# Designing a minibinder against a bacterial MaoC family dehydratase

Target sequence: MNVKRINDFKIGDKEFFSKTISESDVYLYAGVTGDLAPHHVNADYAKGTRFQERIAHGLLIAGVMSSALTKLVAPGAVTLSHEVFFLAPVYFGDTVYAEVEVKEVDLEKRVLIIRTVVRNQNGVMVLDGSAVEKFPKAAREEKDAR

Starting binder: SREEVRRRVREIIAKDDPTADDVRALADFVRREFLSPDSTVEYFESGGVVTATITKPDPDALGYNAFILLDRRDGPTLFVYLSPF

Computed backbone of the complex, before any changes:
């Protein structure tokens, strides 16, 4: 396991993750978190909403984005911020494609600015946001820099 | 715009000691930009944690709910979520 450092990154570095969102995924998420809102778990109720069907939890889709972010920056990073806009619903059976991309590298502050985007199988953006990830100095990095 | 929220988030977390006023200013901007005037806003502050929760009155209505959390303890962290769901 290689601990990542701020110097390992450049602008344009990317990671990806994709997954088809199943009924099982949504119901497992609902069971683990307790988020039983009826537009996620009650098909009869969902028919009466503007979505017309059950939809995945927004935060489940953020979890898919987080998988790509983990590939990019873990281990080594500490998250300082996320800002996340959920832009379109994800229906059961949709495939989501997460992409995370380094937009800025600040070597002095030891942070990355990362754009975080998820699109569905039709290219529709369902999530847009950014993360700020910090790479604190480890004791061995301080020793080596002497 | 979403870019302006992004910019404001970066400014807040760059501070050594961001405050509840930073959260209120961000919440005011988010409410004006993305939400409706009949949204409810609840602020919470305890210890080093400050939150703003902005909720639309009807979950099926157009527009956004928003949640902002600033944790000022052990180096500041800031999370902002906007959802039309």
């Amino acid at each position: 396991m290689n601990v990542k450092r701020i110097n390992d990154f450049k602008i344009g570095d990317k990671e990806f993750f994709s997954k088809t969102i199943s009924e099982s995924d949504v119901y497992l998420y609902a069971g683990v978190t307790g988020d039983l809102a009826p537009h996620h778990v009650n098909a009869d109720y969902a028919k009466g909403t503007r979505f017309q069907e059950r939809i995945a939890h927004g935060l489940l889709i953020a979890g898919v984005m987080s998988s790509a972010l983990t590939k990019l920056v873990a281990p080594g990073a500490v998250t300082l911020s996320h800002e996340v806009f959920f832009l379109a619903p994800v229906y059961f059976g949709d495939t989501v494609y997460a992409e995370v991309e380094v937009k800025e590298v600040d070597l002095e502050k030891r942070v990355l600015i990362i754009r975080t985007v998820v699109r569905n199988q039709n290219g529709v953006m369902v999530l847009d946001g950014s993360a700020v990830e910090k790479f604190p100095k480890a004791a061995r990095e301080e020793k080596d820099a002497r | 715009s979403r870019e302006e929220v992004r910019r404001r988030v970066r400014e807040i977390i760059a501070k050594d000691d961001p405050t509840a006023d930073d959260v209120r200013a961000l919440a005011d901007f988010v409410r004006r930009e993305f939400l409706s005037p009949d949204s409810t806003v609840e602020y919470f502050e305890s210890g080093g944690v400050v939150t703003a929760t902005i909720t639309k009155p009807d979950p099926d209505a157009l527009g956004y709910n928003a949640f902002i959390l600033l944790d000022r303890r052990d180096g500041p962290t800031l999370f902002v979520y906007l959802s039309p769901f």

All structures and binding outcomes here are a computer model's predictions, not measurements.

## The first helix and the pairing strand

Q: What happens with tyrosine in place of the binder's Arg2, methionine in place of Leu78 and alanine in place of Val80? Arg2 forms a salt bridge with target Asp128; the other two make backbone hydrogen bonds along target Leu80 to Val84.

A: Predicted binding is greatly reduced, so the starting design remains the baseline. The backbone bonds survive, but the salt bridge goes. Lost charge or a smaller side chain at position 80 could contribute.

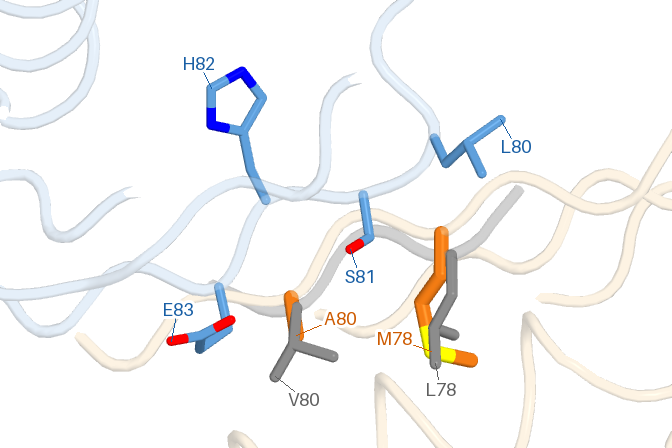
Alanine at 80 and methionine at 78 beside target Leu80 to Glu83, with old side chains gray, new ones orange and target residues blue. Throughout, dashed lines are the polar contacts of just the one model drawn; the text counts only contacts that most of the models share.

Q: How does alanine fare in place of the binder's helical Val9, which only grazes target Ser81 and Glu83?

A: The calculation disfavors it. Ala9 rests against target Glu83, while the binder's Arg6 loses its salt bridge there. Valine may help position its neighbor.

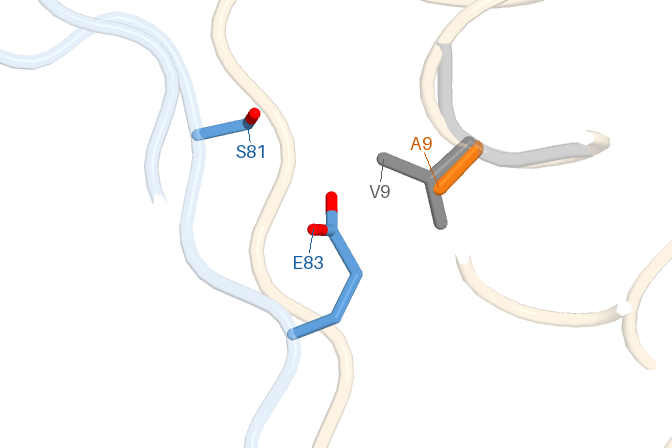
Alanine replacing Val9 near target Ser81 and Glu83.

Q: What about isoleucine in place of the binder's Leu82, which bonds to the backbone of target Val84 and Phe86 and packs against target Phe85?

A: Predicted binding is improved, and this variant becomes the baseline. The contacts are the same, but isoleucine's beta-branched side chain suits strands and may steady the pairing.

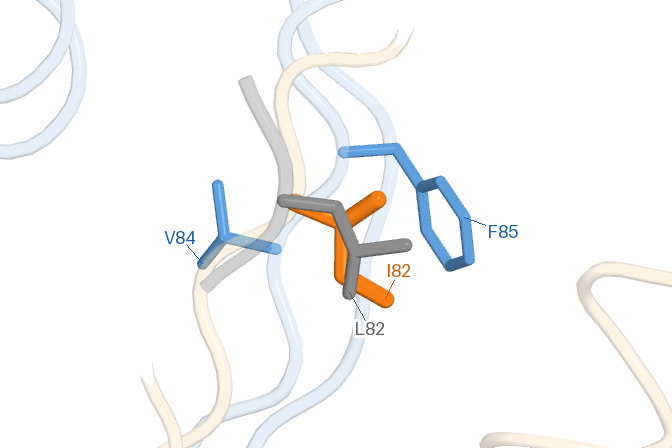
Isoleucine replacing Leu82 beside target Val84 and Phe85.

## The strand and the loop facing target Arg50

Q: What follows from asparagine in place of the binder's Asp58, tyrosine in place of Leu78 and aspartate in place of Ser83? These respectively form a salt bridge with target Arg50, bond to the backbone of target Leu80 and His82, and touch target Phe86.

A: The variant is much less likely to bind, by the model. The salt bridge and the bond to His82 disappear, and Asp83 puts a charge against a nonpolar ring. Any of these might be costly.

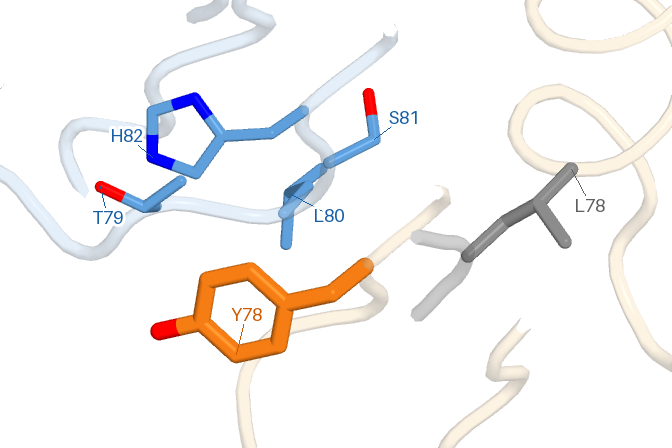
Tyrosine replacing Leu78 near target Thr79 to His82.

Q: Suppose the binder takes glycine in place of Asp58, valine in place of Leu62 and phenylalanine in place of Tyr81? Asp58 pairs with target Arg50, Leu62 touches target His39 and Phe51, and Tyr81 meets target Leu59, Val84 and Phe86.

A: Predicted binding is essentially unchanged, and the baseline stands. Phe81 keeps all three partners, Val62 keeps only His39, and the salt bridge goes, suggesting it is dispensable here.

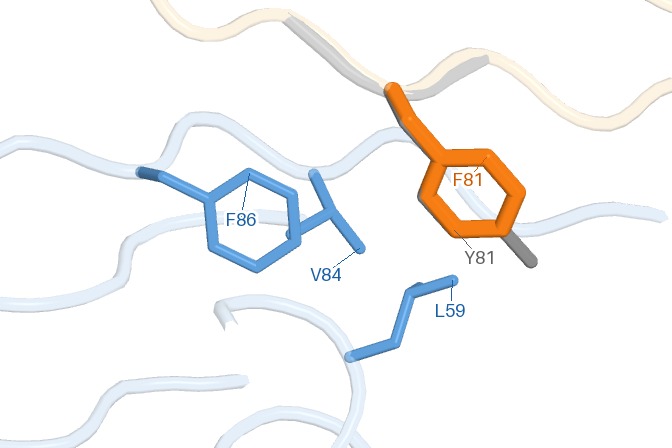
Phenylalanine replacing Tyr81 among target Leu59, Val84 and Phe86.

Q: And phenylalanine alone in place of the binder's Tyr81, against those same three nonpolar residues?

A: This change is computed to be unfavorable. The ring keeps its partners, and the binder's Val9 gains contact with target Glu83, so the contacts leave the loss unexplained.

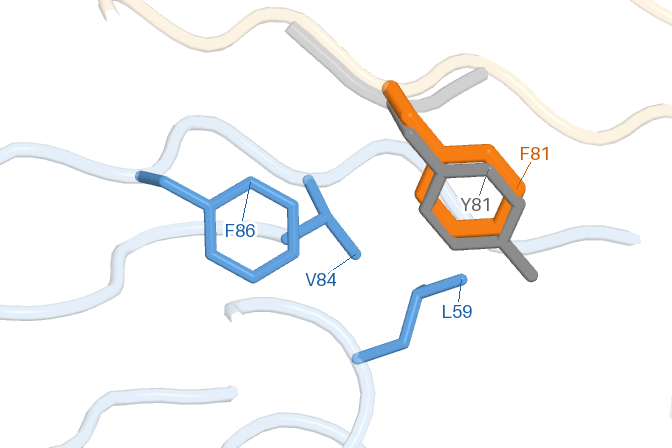
The lone change to phenylalanine at 81, with target Leu59, Val84 and Phe86.

Q: What comes of glutamine in place of the binder's Arg6 and Leu62, and leucine in place of Phe79? Arg6 bonds to target Glu83 and Ser130, Leu62 touches target His39 and Phe51, and Phe79 lies against target His82.

A: The result is a predicted loss. Leu79 still touches His82 and Gln6 still bonds to Ser130, but the salt bridge to Glu83 is gone and Gln62 finds no stable partner. Charge and nonpolar packing may both matter.

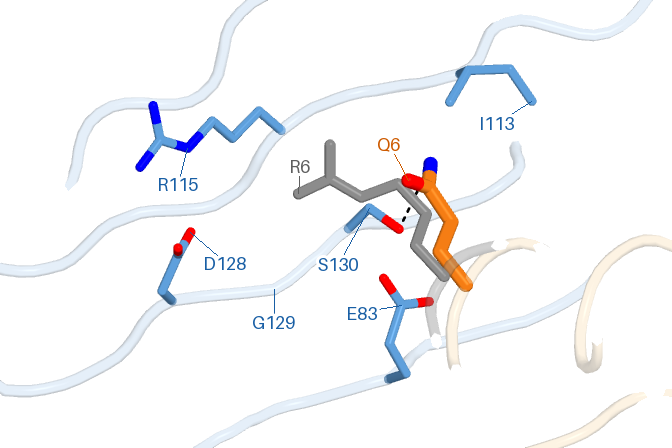
Glutamine replacing Arg6 near target Glu83, Arg115, Asp128 and Ser130.

## The helix face and the tail

Q: How does the binder respond to aspartate in place of Val5, methionine in place of Arg10 and leucine in place of Phe85? Val5 touches the target's own Phe85, Arg10 pairs with target Glu104, and the binder's Phe85 covers target Phe51 and Phe86 to Pro89.

A: The calculation strongly disfavors this variant and cannot place it reliably on the target. Burying aspartate against an aromatic ring is one plausible cause, though no new contacts can be trusted.

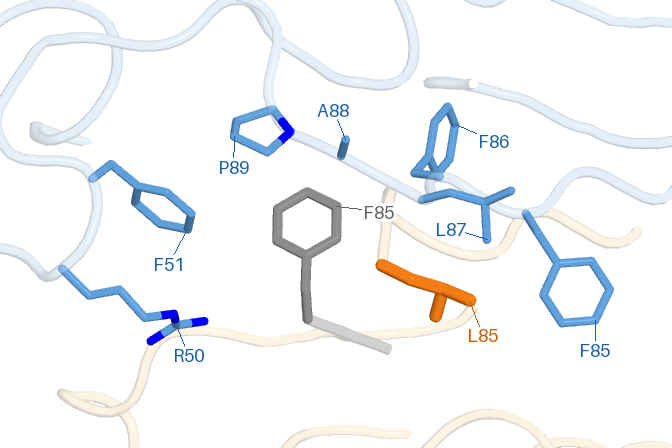
Leucine replacing the binder's Phe85 near target Phe51 and Phe86 to Pro89, with the variant laid onto the earlier design's pose.

Q: What about serine in place of the binder's Arg6, glutamine in place of Pro76 and leucine in place of Ile82? Arg6 engages target Glu83 and Ser130, Pro76 brushes target Leu80, and Ile82 pairs with the target strand.

A: Predicted binding is reduced. Ser6 offers only a hydrogen bond to Glu83, and the binder's Tyr81 loses target Phe86. Undoing the earlier isoleucine gain probably contributes.

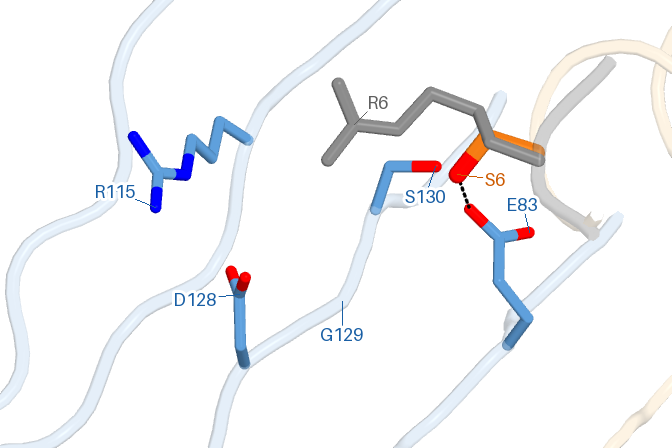
Serine replacing Arg6 near target Glu83, Asp128 and Ser130.

Q: What happens with isoleucine in place of the binder's Leu62 and Phe85, and aspartate in place of Phe79? The first two both touch target Phe51, among others, while Phe79 rests on target His82.

A: The combination is computed to be favorable and becomes the baseline. Ile62 keeps its partners, and Ile85 packs only against target Leu87 and Ala88. Asp79 hydrogen-bonds to the backbone of target His82, and the binder's Leu78 adds a bond to target Ser81. These extra bonds may tighten the strand pairing, though no change is tested separately.

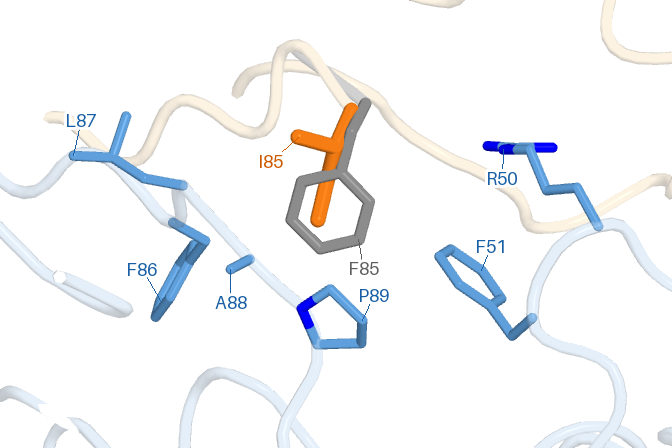
Isoleucine replacing the binder's Phe85 near target Arg50, Phe51, Leu87 and Ala88.

Q: Suppose the binder has tryptophan in place of Arg2, leucine in place of Ile62 and asparagine in place of Ile85? Arg2 pairs with target Asp128, Ile62 touches target His39 and Phe51, and Ile85 meets target Leu87 and Ala88.

A: A large predicted loss follows, with no dependable binding arrangement. Leucine has served at 62 before, so the bulky tryptophan or polar asparagine seems the likelier cause.

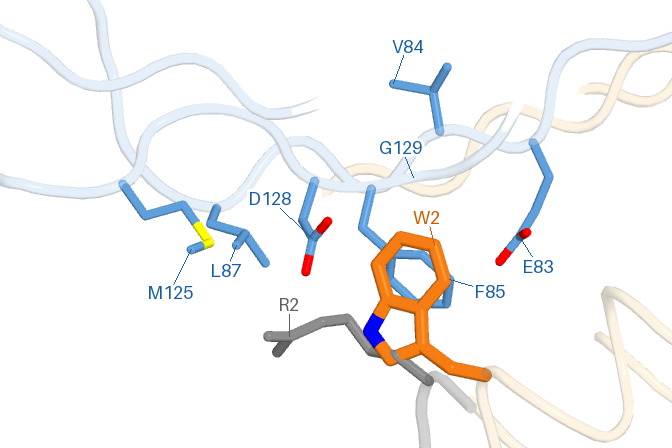
Tryptophan replacing Arg2 near target Phe85, Leu87 and Asp128.

## The nonpolar patches and neighboring loops

Q: How does leucine fare in place of the binder's Tyr81, which contacts target Leu59, Val84 and Phe86?

A: Predicted binding is about unchanged, and tyrosine stays. Leu81 retains Val84 and Phe86 but misses Leu59. Neither ring nor hydroxyl seems essential, so the earlier phenylalanine result remains puzzling.

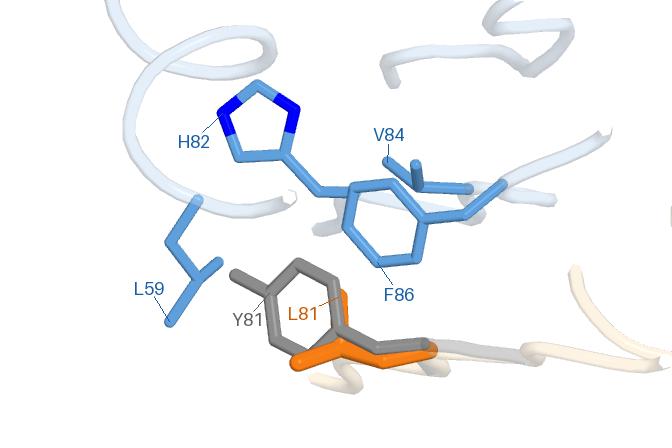
Leucine replacing Tyr81 near target Leu59, Val84 and Phe86.

Q: What comes of histidine in place of the binder's Arg2, proline in place of Arg6, glutamate in place of Asp60 and serine in place of Ala61? Both arginines pair with target Asp128, and Arg6 also with Glu83. Asp60 bonds to target Tyr45 and Arg50, while Ala61 skims Tyr45.

A: The variant is computed to be highly unfavorable. The arginines' salt bridges vanish, and neither Glu60 nor Ser61 holds a contact. Proline may also distort the helix.

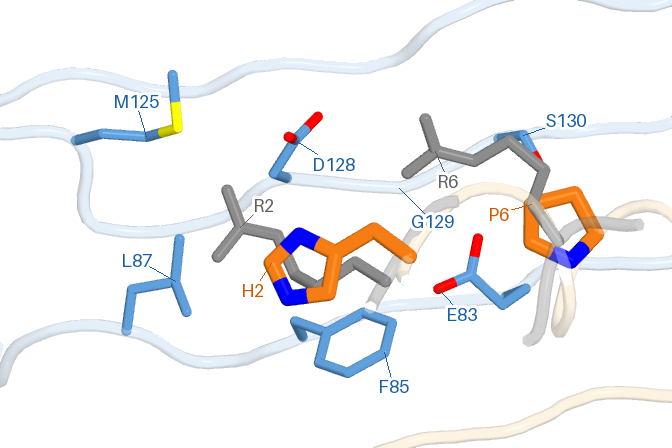
Proline at 6 and histidine at 2 near target Glu83, Phe85, Asp128 and Ser130.

Q: What about methionine in place of the binder's Val5 and Phe34, both against target Phe85, and serine in place of Ile62, against target His39 and Phe51?

A: By the model, this variant is far less likely to bind. Both methionines reach Phe85, but Ser62 hardly meets His39 and loses Phe51, and the binder's Asp60 releases target Tyr45. A small polar residue may leave this loop poorly anchored.

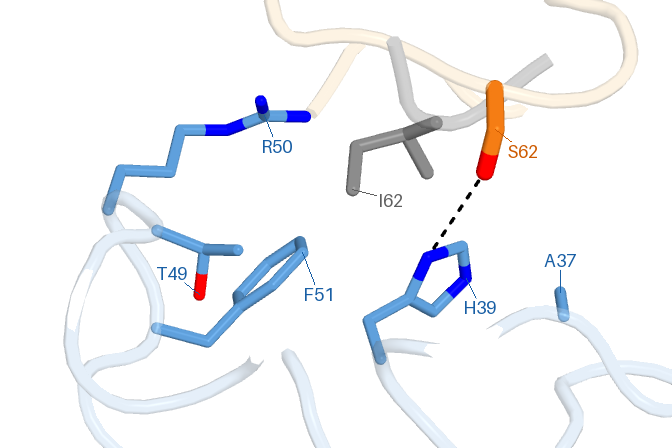
Serine replacing Ile62 near target His39, Arg50 and Phe51.

Q: What happens with alanine in place of Pro84, which touches target Phe85 from the binder's tail?

A: The calculation is roughly neutral, and the baseline stands. Unlike proline, alanine has a backbone NH, and a hydrogen bond forms with target Phe86. The binder's Ile85 gains packing, perhaps offset by contacts lost at positions 83 and 84.

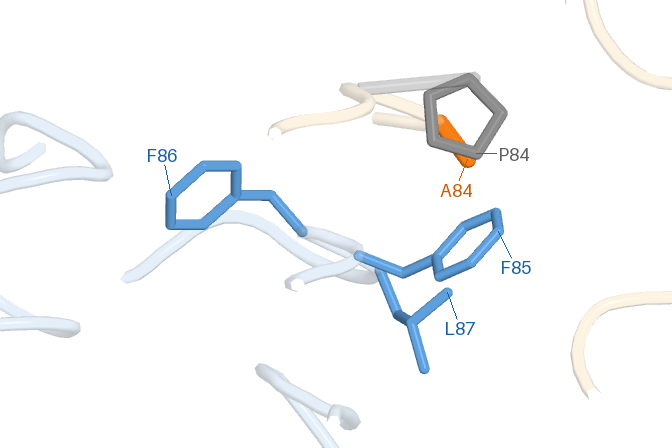
Alanine replacing Pro84 beside target Phe85, Phe86 and Leu87.

Q: And isoleucine in place of the binder's Arg2, alanine in place of Val5 and methionine in place of Leu78? The first two touch target Phe85, Arg2 also meets target Leu87 and Asp128, and Leu78 bonds along target Leu80 to His82.

A: Predicted binding is little changed, so none is kept. Packing and backbone bonds persist without Arg2's salt bridge. That bridge and Leu78 appear replaceable here, casting suspicion on Tyr2 or Ala80 in the first variant.

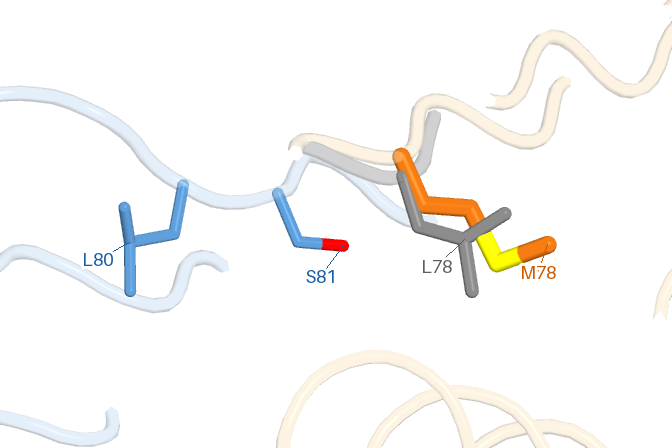
Methionine replacing Leu78 beside target Leu80 and Ser81.

Q: What follows from alanine in place of the binder's Arg32 and Asp58, glycine in place of Ala61 and leucine in place of Pro84? Arg32 has no lasting target contact; the others respectively meet target Arg50, Tyr45 (lightly) and Phe85.

A: This is a predicted gain, giving a new baseline. Leu84 both packs against target Phe85 and bonds to the backbone of target Phe86, whereas alanine made only the bond. Asp58's salt bridge goes, but the binder's Ile62 and Tyr64 gain hydrogen bonds to target Arg50. Either the tail or the loop could explain the gain.

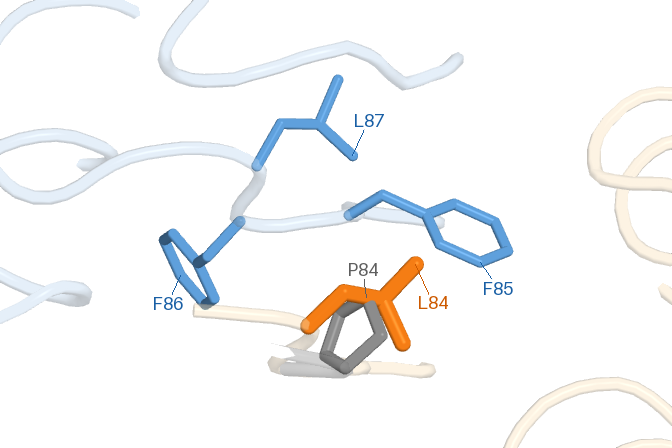
Leucine replacing Pro84 beside target Phe85, Phe86 and Leu87.

## What the target wants from a binder

That last variant is the best overall, with a confidently modelled interface and predicted binding greatly improved over the start.

Final binder: SREEVRRRVREIIAKDDPTADDVRALADFVRAEFLSPDSTVEYFESGGVVTATITKPAPDGIGYNAFILLDRRDGPTLDVYISLI

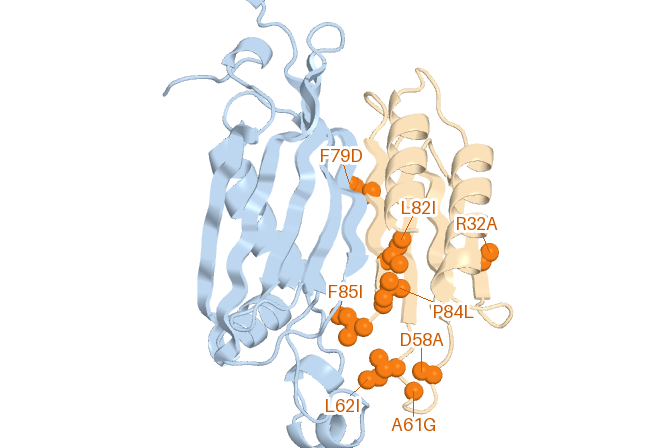
The final complex, target pale blue and binder pale orange, with side chains that differ from the start as orange spheres.

The predictions favor a binder strand, positions 78 to 84, that pairs backbone to backbone with target Leu80 to Phe86. Isoleucine is preferred to leucine at 82, and tyrosine or leucine suits 81. Aspartate at 79, leucine at 84 and isoleucine at 85 are favored only as parts of combinations.

Around that strand, the predictions favor nonpolar binder residues at 5 and 34 against target Phe85, valine at 9, and arginines at 6 and 10 facing target Glu83, Asp128 and Glu104. In the loop, Asp60 pairs with target Arg50, and a branched nonpolar residue at 62 covers target His39 and Phe51. The salt bridges from binder positions 2 and 58 appear optional.

Alanine at 9 and phenylalanine at 81 are each disfavored alone. On the weaker evidence of combined changes, avoid replacing Arg6, aromatic residues at 2, and polar residues at 5, 62 or 85.